The target is an RBBP9/YdeN family alpha/beta hydrolase from the Rhizobium/Agrobacterium group.

Target sequence: MFPTLILPGLNGSPEGHWQRHWARDGADALVVEQEDWSCPVLDDWQAELDRALSQVEGAFLVAHSLGCLLAASYANRAAAHKIRGALLVAPCSLAVTLRLHPCMIEFGEEPLQRLSFPSLVVGSLNDPYMSLPDLERHVRSWGSELMTIGFAGHINIASGFGHWAEGYRIFERLIRSAGQPRSLSQRVLPATRAGAQTSL

Starting minibinder sequence: MEDYLDFKNEASQRKFVELLLDPEIRNDPEKLIALMREMLEAMGFDPEDIDRVAEFIRSTDDPDKALFLINLIGSKEFARAYLDSIIN

The predicted pose of the binder on its target:
Amino acid sequence: MFPTLILPGLNGSPEGHWQRHWARDGADALVVEQEDWSCPVLDDWQAELDRALSQVEGAFLVAHSLGCLLAASYANRAAAHKIRGALLVAPCSLAVTLRLHPCMIEFGEEPLQRLSFPSLVVGSLNDPYMSLPDLERHVRSWGSELMTIGFAGHINIASGFGHWAEGYRIFERLIRSAGQPRSLSQRVLPATRAGAQTSL
Amino acid sequence: MEDYLDFKNEASQRKFVELLLDPEIRNDPEKLIALMREMLEAMGFDPEDIDRVAEFIRSTDDPDKALFLINLIGSKEFARAYLDSIIN
């Protein structure tokens, strides 16, 4: 199966964050590490994701907050053909993030272009970084599916999302909706068929 | 008991957000205060903190103030820090 690339947001998803647990629990899960989590530069973050994608045939993305905007910036990038699907958890509004964290965040414009890969947004009804109307606008612009999970804050440690067992079930929904690889749908089980005998 | 104060289900939570953003409520300070008082009491805020929110609502003509108030629901610790940042 395709590996999972985990994209933290601002400040890098500290120890105890669900993304760090996910990286430890997953056999094929890898955090895309960044040199600077505190004053991010989109070009630098894209360079590291490009590098990670260059090492695989395809990957699923699991992103949080500003990491979702990194993933969305791939709408028109060449490497996007390797993105099999993206789970976009608690995406942030860039404008709100810049207002709340006035350090040097260089992420350009809100990435509101339609994504070329399947995506599932997991949203919170009371996220301080993303109002519900703006969330719905981002989802429509990206062409994503939306799942809301109630009053979940920013879906981080502060809102009770250290361990997040349901997140794995939501990810399985993304994988199913992104479709099976075509070779799996063409698998031929009768061993006597001419030329057909391997599956997966 | 008002159905939008049932924090156990998402439909009630969504209804609260829809009420908070309803133009009839968000554009009427006393209706907005009444709605926020119910939520903040259900969250266990002290009356002094709730009165500070009421004063904030009365003191501003910002048509988007309801969108800022969304930040006060969900986590009492975050809401207290946010309340201090917008009222001080």

All structures and binding effects described here are computed predictions, and none has been measured in an experiment.

## Candidate 1

Q: With Asn71→Thr, would the binder hold onto the target more firmly?

A: No, it is predicted to hold about as firmly as before. On binder helix 5, either side chain rests against the target's Pro128, so one small polar residue seems to serve as well as the other. The starting design is kept.

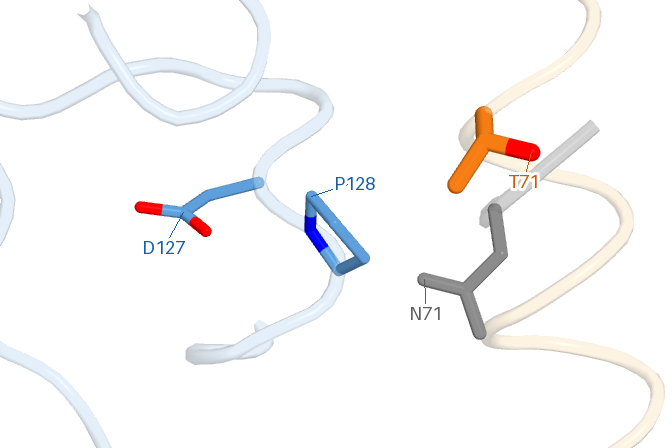
Asn71→Thr, with the old side chain in gray, the new one in orange, and target residues Asp127 and Pro128 in blue. Dashes in these pictures mark polar contacts in a single prediction; a bond that most other predictions lack is treated as absent in the text.

## Candidate 2

Q: Is it true that Leu21→Phe would leave binding unaffected?

A: No, predicted binding rises. Leucine on binder helix 1 touches the target's Pro133, while the larger phenylalanine also reaches Ser131. Elsewhere, binder Val17 gains contact with target Leu132, and binder Leu67 with target Val96 and Pro128, although binder Phe7 leaves target Phe151. Broader nonpolar contact probably explains the gain. This becomes the best design so far.

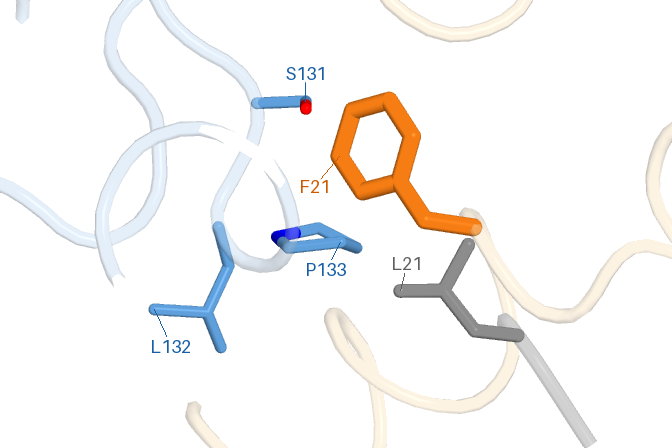
Leu21→Phe beside target residues Ser131, Leu132 and Pro133.

## Candidate 3

Q: Does the Glu18→Lys variant retain, exceed or fall short of the binding of the best design so far?

A: It is predicted to exceed it. The glutamate on binder helix 1 lies near the target's Glu136, placing two negative charges together. Lysine presumably relieves that repulsion, and it lies against target Leu132. Binder Phe7 also regains target Phe151, and binder Glu10 meets target Leu125. Lys18 is carried forward.

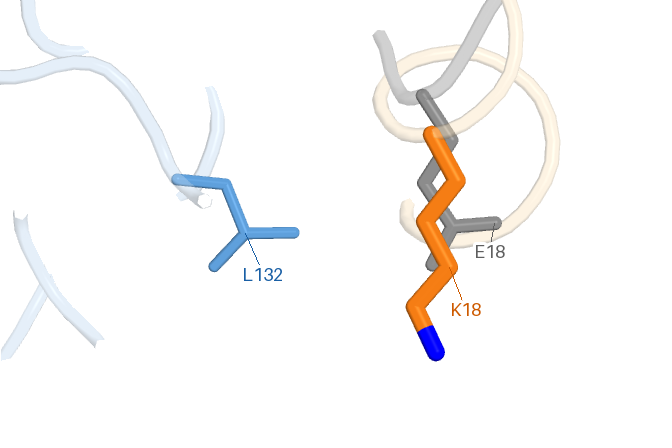
Glu18→Lys beside target residue Leu132.

## Candidate 4

Q: Briefly, what does Gln13→Trp do to binding?

A: It severely impairs predicted binding. Glutamine on binder helix 1 touches the target's Phe151 and hydrogen-bonds to its backbone. With tryptophan, the binder cannot be placed reliably on the target, so there are no new contacts to inspect. The bulky ring may be unable to fit or to reproduce that bond. Gln13 stays.

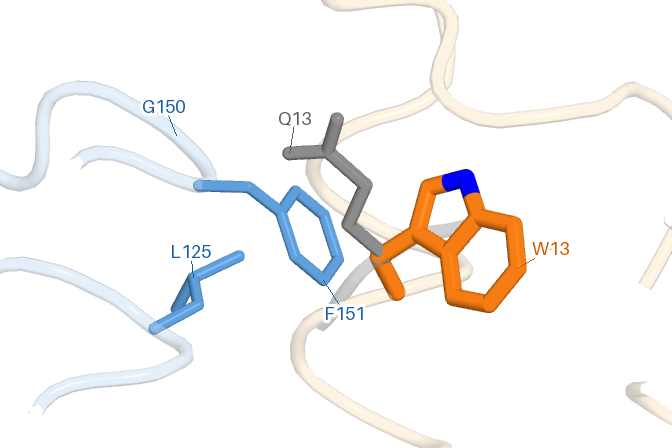
Gln13→Trp with target residues Leu125, Gly150 and Phe151.

## Candidate 5

Q: Does Glu10→Asp/Glu77→Asn help or hurt?

A: It hurts predicted binding badly. Glu10 on binder helix 1 lies against the target's Leu125, Thr148 and Gly150 and hydrogen-bonds to Thr148. The shorter aspartate keeps only the bond. Binder Gln13 and Arg14 lose their hydrogen bonds to the target, and binder Val17 leaves target Leu125. A new salt bridge from binder Lys18 to target Glu136 does not compensate.

Position 77, on binder helix 6, has no lasting target contact in either form. Lost reach at position 10 is therefore the likelier cause, though neither substitution is tested alone. Both are dropped.

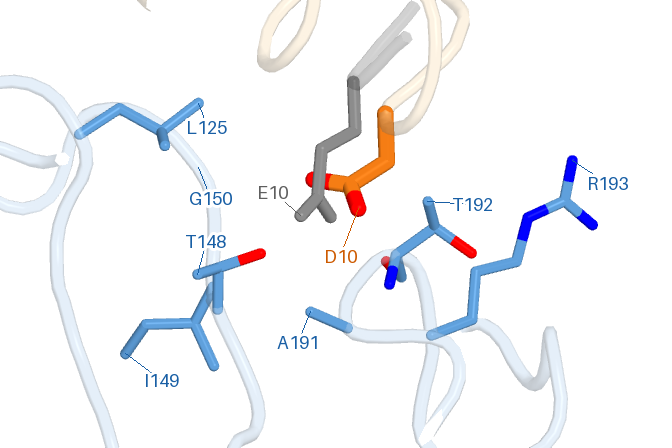
Glu10→Asp with target residues including Leu125, Thr148, Ile149 and Gly150.

## Candidate 6

Q: With Gln13→Ile, is binding tightened or loosened?

A: Greatly loosened, by the look of the prediction. As with tryptophan, no dependable bound arrangement emerges. Isoleucine is much smaller than tryptophan, so bulk alone is an unlikely explanation. Both lack the glutamine amide, which suggests that its hydrogen bond to the backbone of target Phe151 matters. Gln13 again stays.

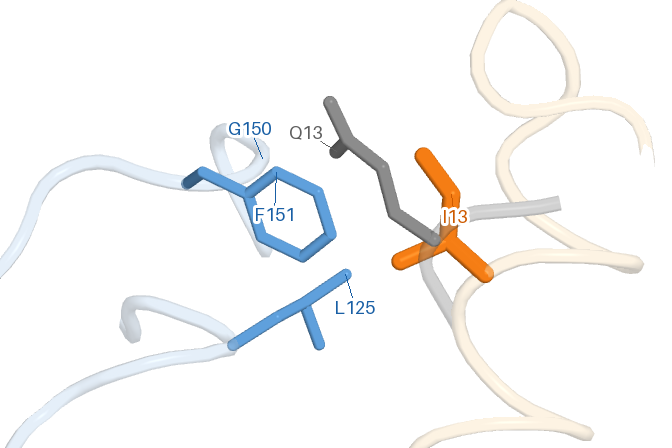
Gln13→Ile with target residues Leu125, Gly150 and Phe151.

## Candidate 7

Q: Would Met39→Leu/Ile73→Thr give the binder a firmer hold?

A: Yes, the modelled hold is firmer. Isoleucine on binder helix 5 touches the target's Phe151. Threonine preserves that contact and adds a hydrogen bond to target Asn126, its methyl and hydroxyl groups suiting a spot that is partly nonpolar and partly polar. Binder Gln13 also picks up target Gly150.

Neither residue at position 39, on binder helix 3, consistently touches the target here. The new bond is a plausible cause, but the two substitutions cannot be separated. Both are carried forward.

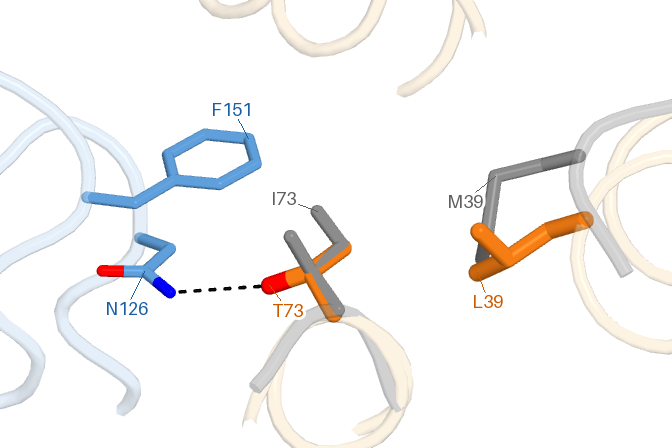
Met39→Leu/Ile73→Thr with target residues Asn126 and Phe151.

## Candidate 8

Q: Is it true that Glu10→Asn would make no difference to binding?

A: No, predicted binding drops steeply. Binder Glu10 fits against the target's Leu125, Thr148 and Gly150, with hydrogen bonds to Thr148 and the Gly150 backbone. Asparagine yields no trustworthy complex. It is both shorter and uncharged, and since the aspartate candidate keeps the charge yet also fares poorly, length may be important. Glu10 stays.

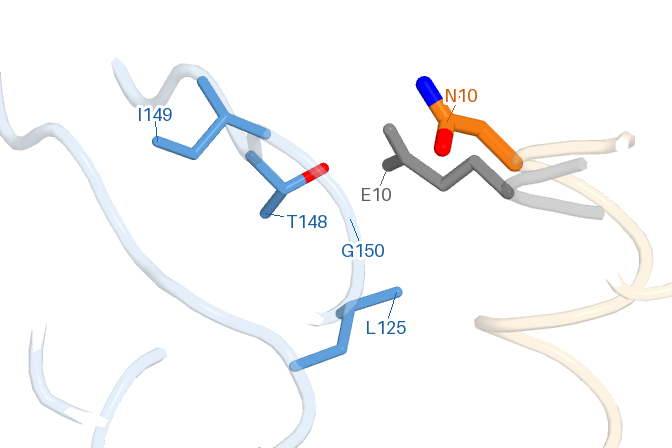
Glu10→Asn with target residues Leu125, Thr148, Ile149 and Gly150.

## Candidate 9

Q: Does Leu67→Glu match, exceed or fall short of the best design so far?

A: It falls far short in computed binding. Leucine on binder helix 5 nestles against the target's Val96, Pro128 and Ser131, whereas glutamate finds no stable contact. A charged group is probably a poor match for this mostly nonpolar patch. Binder Phe7, Gln13 and Phe68 also lose touch with target Phe151, Gly150 and Leu100, respectively, although binder Lys18 gains a salt bridge to target Glu136. Leu67 stays.

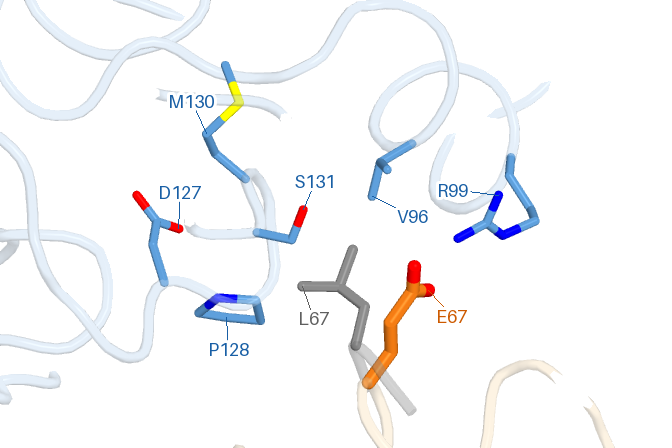
Leu67→Glu with target residues including Val96, Pro128 and Ser131.

## Candidate 10

Q: In brief, how does Phe68→His affect binding?

A: It is predicted to impair it greatly. Phenylalanine on binder helix 5 covers the target's Val96 and Leu100, while the more polar histidine makes no lasting contact. The binder shifts on the target, and its Ile70 leaves target Pro128. Losing hydrophobic contact with nothing in return probably accounts for the drop. The substitution is discarded.

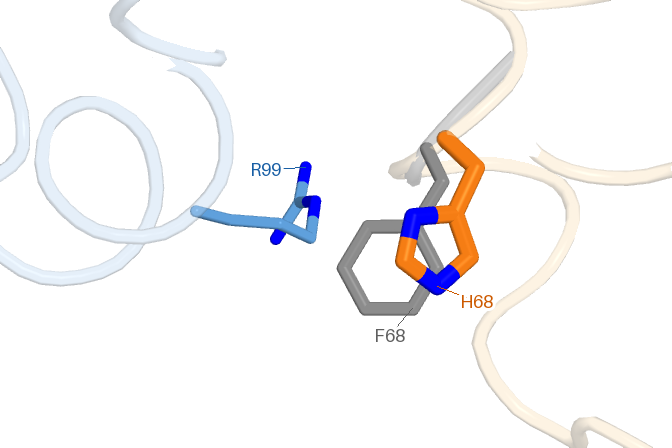
Phe68→His near target residue Arg99, with the old binder laid onto the new pose.

## Candidate 11

Q: Does Arg14→Tyr/Phe68→Gln/Phe78→Met/Ala81→Asn help or hurt?

A: It helps predicted binding. On binder helix 1, Arg14 touches target Leu125 and hydrogen-bonds to target Thr148. Tyrosine instead spreads across the target's Leu125, Leu132 and Thr148 and hydrogen-bonds to Glu136. On binder helix 6, Met78 reaches target Pro128 and Tyr129, where phenylalanine has no regular contact. Binder position 81 stays out of the interface, and Gln68 gives up target Val96 and Leu100.

The binder also shifts. Its Glu10 trades target Leu125 and Thr148, hydrogen bond included, for Ile149. Its Lys18 forms a salt bridge with target Glu136, and its Leu39 meets target Phe151. These gains may offset the loss of Phe68, but no single substitution can take the credit. All four are carried forward.

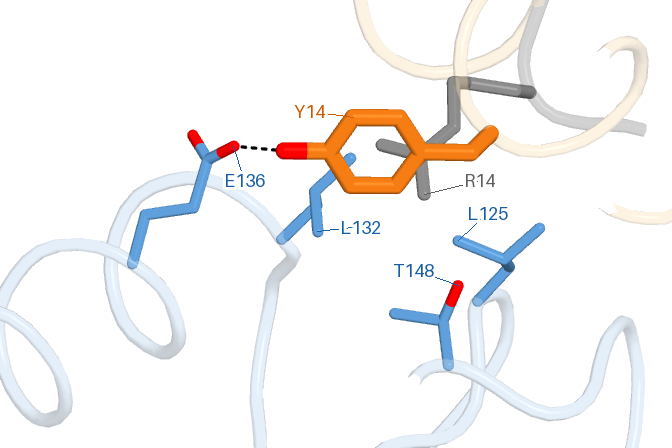
Arg14→Tyr with target residues Leu125, Leu132, Glu136 and Thr148.

## Candidate 12

Q: With Tyr82→Phe, is binding tightened or loosened?

A: Seemingly neither, according to the prediction. Neither ring, on binder helix 6, stays in contact with the target, which may be why removing the hydroxyl matters little. Tyr82 is kept.

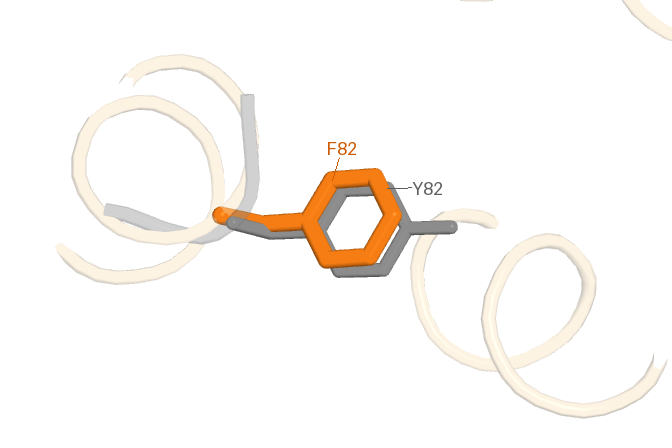
Tyr82→Phe, with no target residue close enough to be drawn.

## Candidate 13

Q: Would the binder hold on more firmly with Glu10→Lys/Tyr14→Phe/Phe21→Leu/Asn71→His?

A: No, it is expected to hold far less firmly. Beforehand, binder Glu10 touches target Ile149, binder Tyr14 bonds to target Glu136, and binder Phe21 and Asn71 meet target Pro133 and Ser131, respectively. The variant has no reliable placement, so its contacts cannot identify the cause. Reversing a charge, removing the tyrosine hydroxyl, undoing the earlier gain at position 21 and enlarging position 71 could each contribute. None is kept.

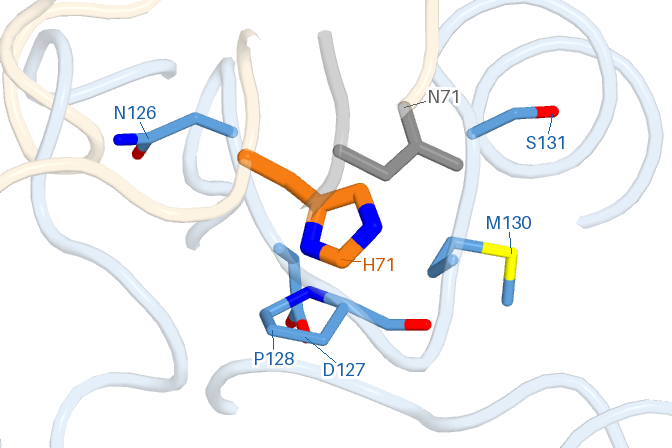
Asn71→His near target residues including Asn126, Pro128 and Ser131, with the variant laid onto the earlier design's pose.

## Candidate 14

Q: Is it true that Met43→Tyr would leave binding unchanged?

A: No, computed binding drops sharply. Both side chains, on binder helix 3, touch the target's Phe151, and binder Lys18 even gains packing against target Glu136. The contacts do not explain the loss, though a rigid ring may fit less well than flexible methionine. Met43 stays.

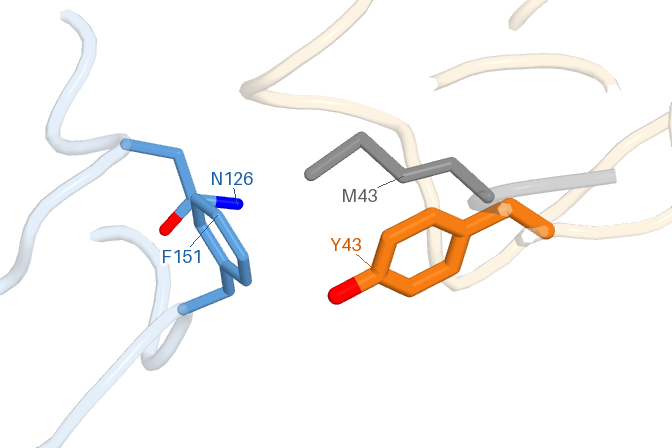
Met43→Tyr with target residues Asn126 and Phe151.

## Candidate 15

Q: Does the Asn27→Lys variant retain, exceed or fall short of the binding of the best design so far?

A: It is predicted to retain it. Position 27, on binder helix 2, makes no persistent target contact either way. Elsewhere, binder Phe21 gains target Ser131 and Leu132, and binder Leu72 gains target Pro128. Binder Tyr14 and Met78 lose target Leu125 and Pro128, respectively, and the backbone hydrogen bond between binder Gly74 and target Asn126 disappears. These changes may roughly cancel, and Asn27 is kept.

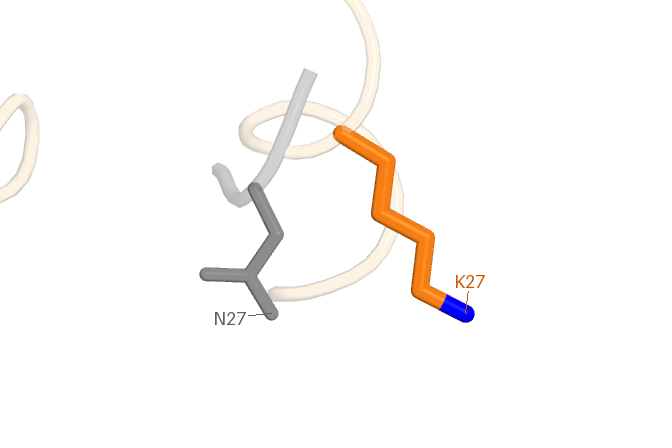
Asn27→Lys, with no target residue near enough to be shown.

## What the predictions favor

The best design overall is candidate 11, which is predicted to bind far better than the start. It carries Arg14→Tyr/Glu18→Lys/Leu21→Phe/Met39→Leu/Phe68→Gln/Ile73→Thr/Phe78→Met/Ala81→Asn.

Final sequence: MEDYLDFKNEASQYKFVKLLFDPEIRNDPEKLIALMRELLEAMGFDPEDIDRVAEFIRSTDDPDKALQLINLTGSKEMARNYLDSIIN

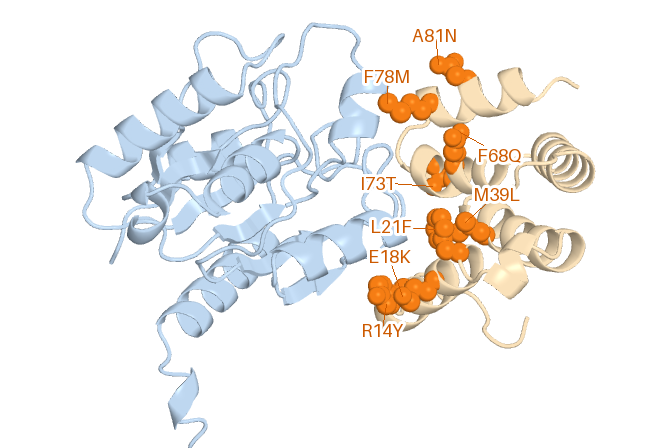
The whole final complex, with the target in pale blue, the binder in pale orange and side chains that differ from the start as orange spheres.

Binder helix 1 carries much of the interface. There, the predictions favor a long glutamate at 10, glutamine at 13 beside target Phe151, lysine at 18 near target Glu136, and phenylalanine at 21 against target Pro133. Binder Phe7, Val17, Leu39 and Met43 give target Phe151 nonpolar surroundings.

Three further features are favored, though only as parts of combinations: tyrosine at 14, offering both a ring and a hydroxyl; threonine at 73, bonding to target Asn126; and methionine at 78, against target Pro128 and Tyr129.

The predictions argue against shortening binder position 10, putting hydrophobic residues at 13, placing a negative charge at 18 or 67, and using tyrosine at 43. They also discourage giving up hydrophobic contact at 68 unless new contacts form elsewhere.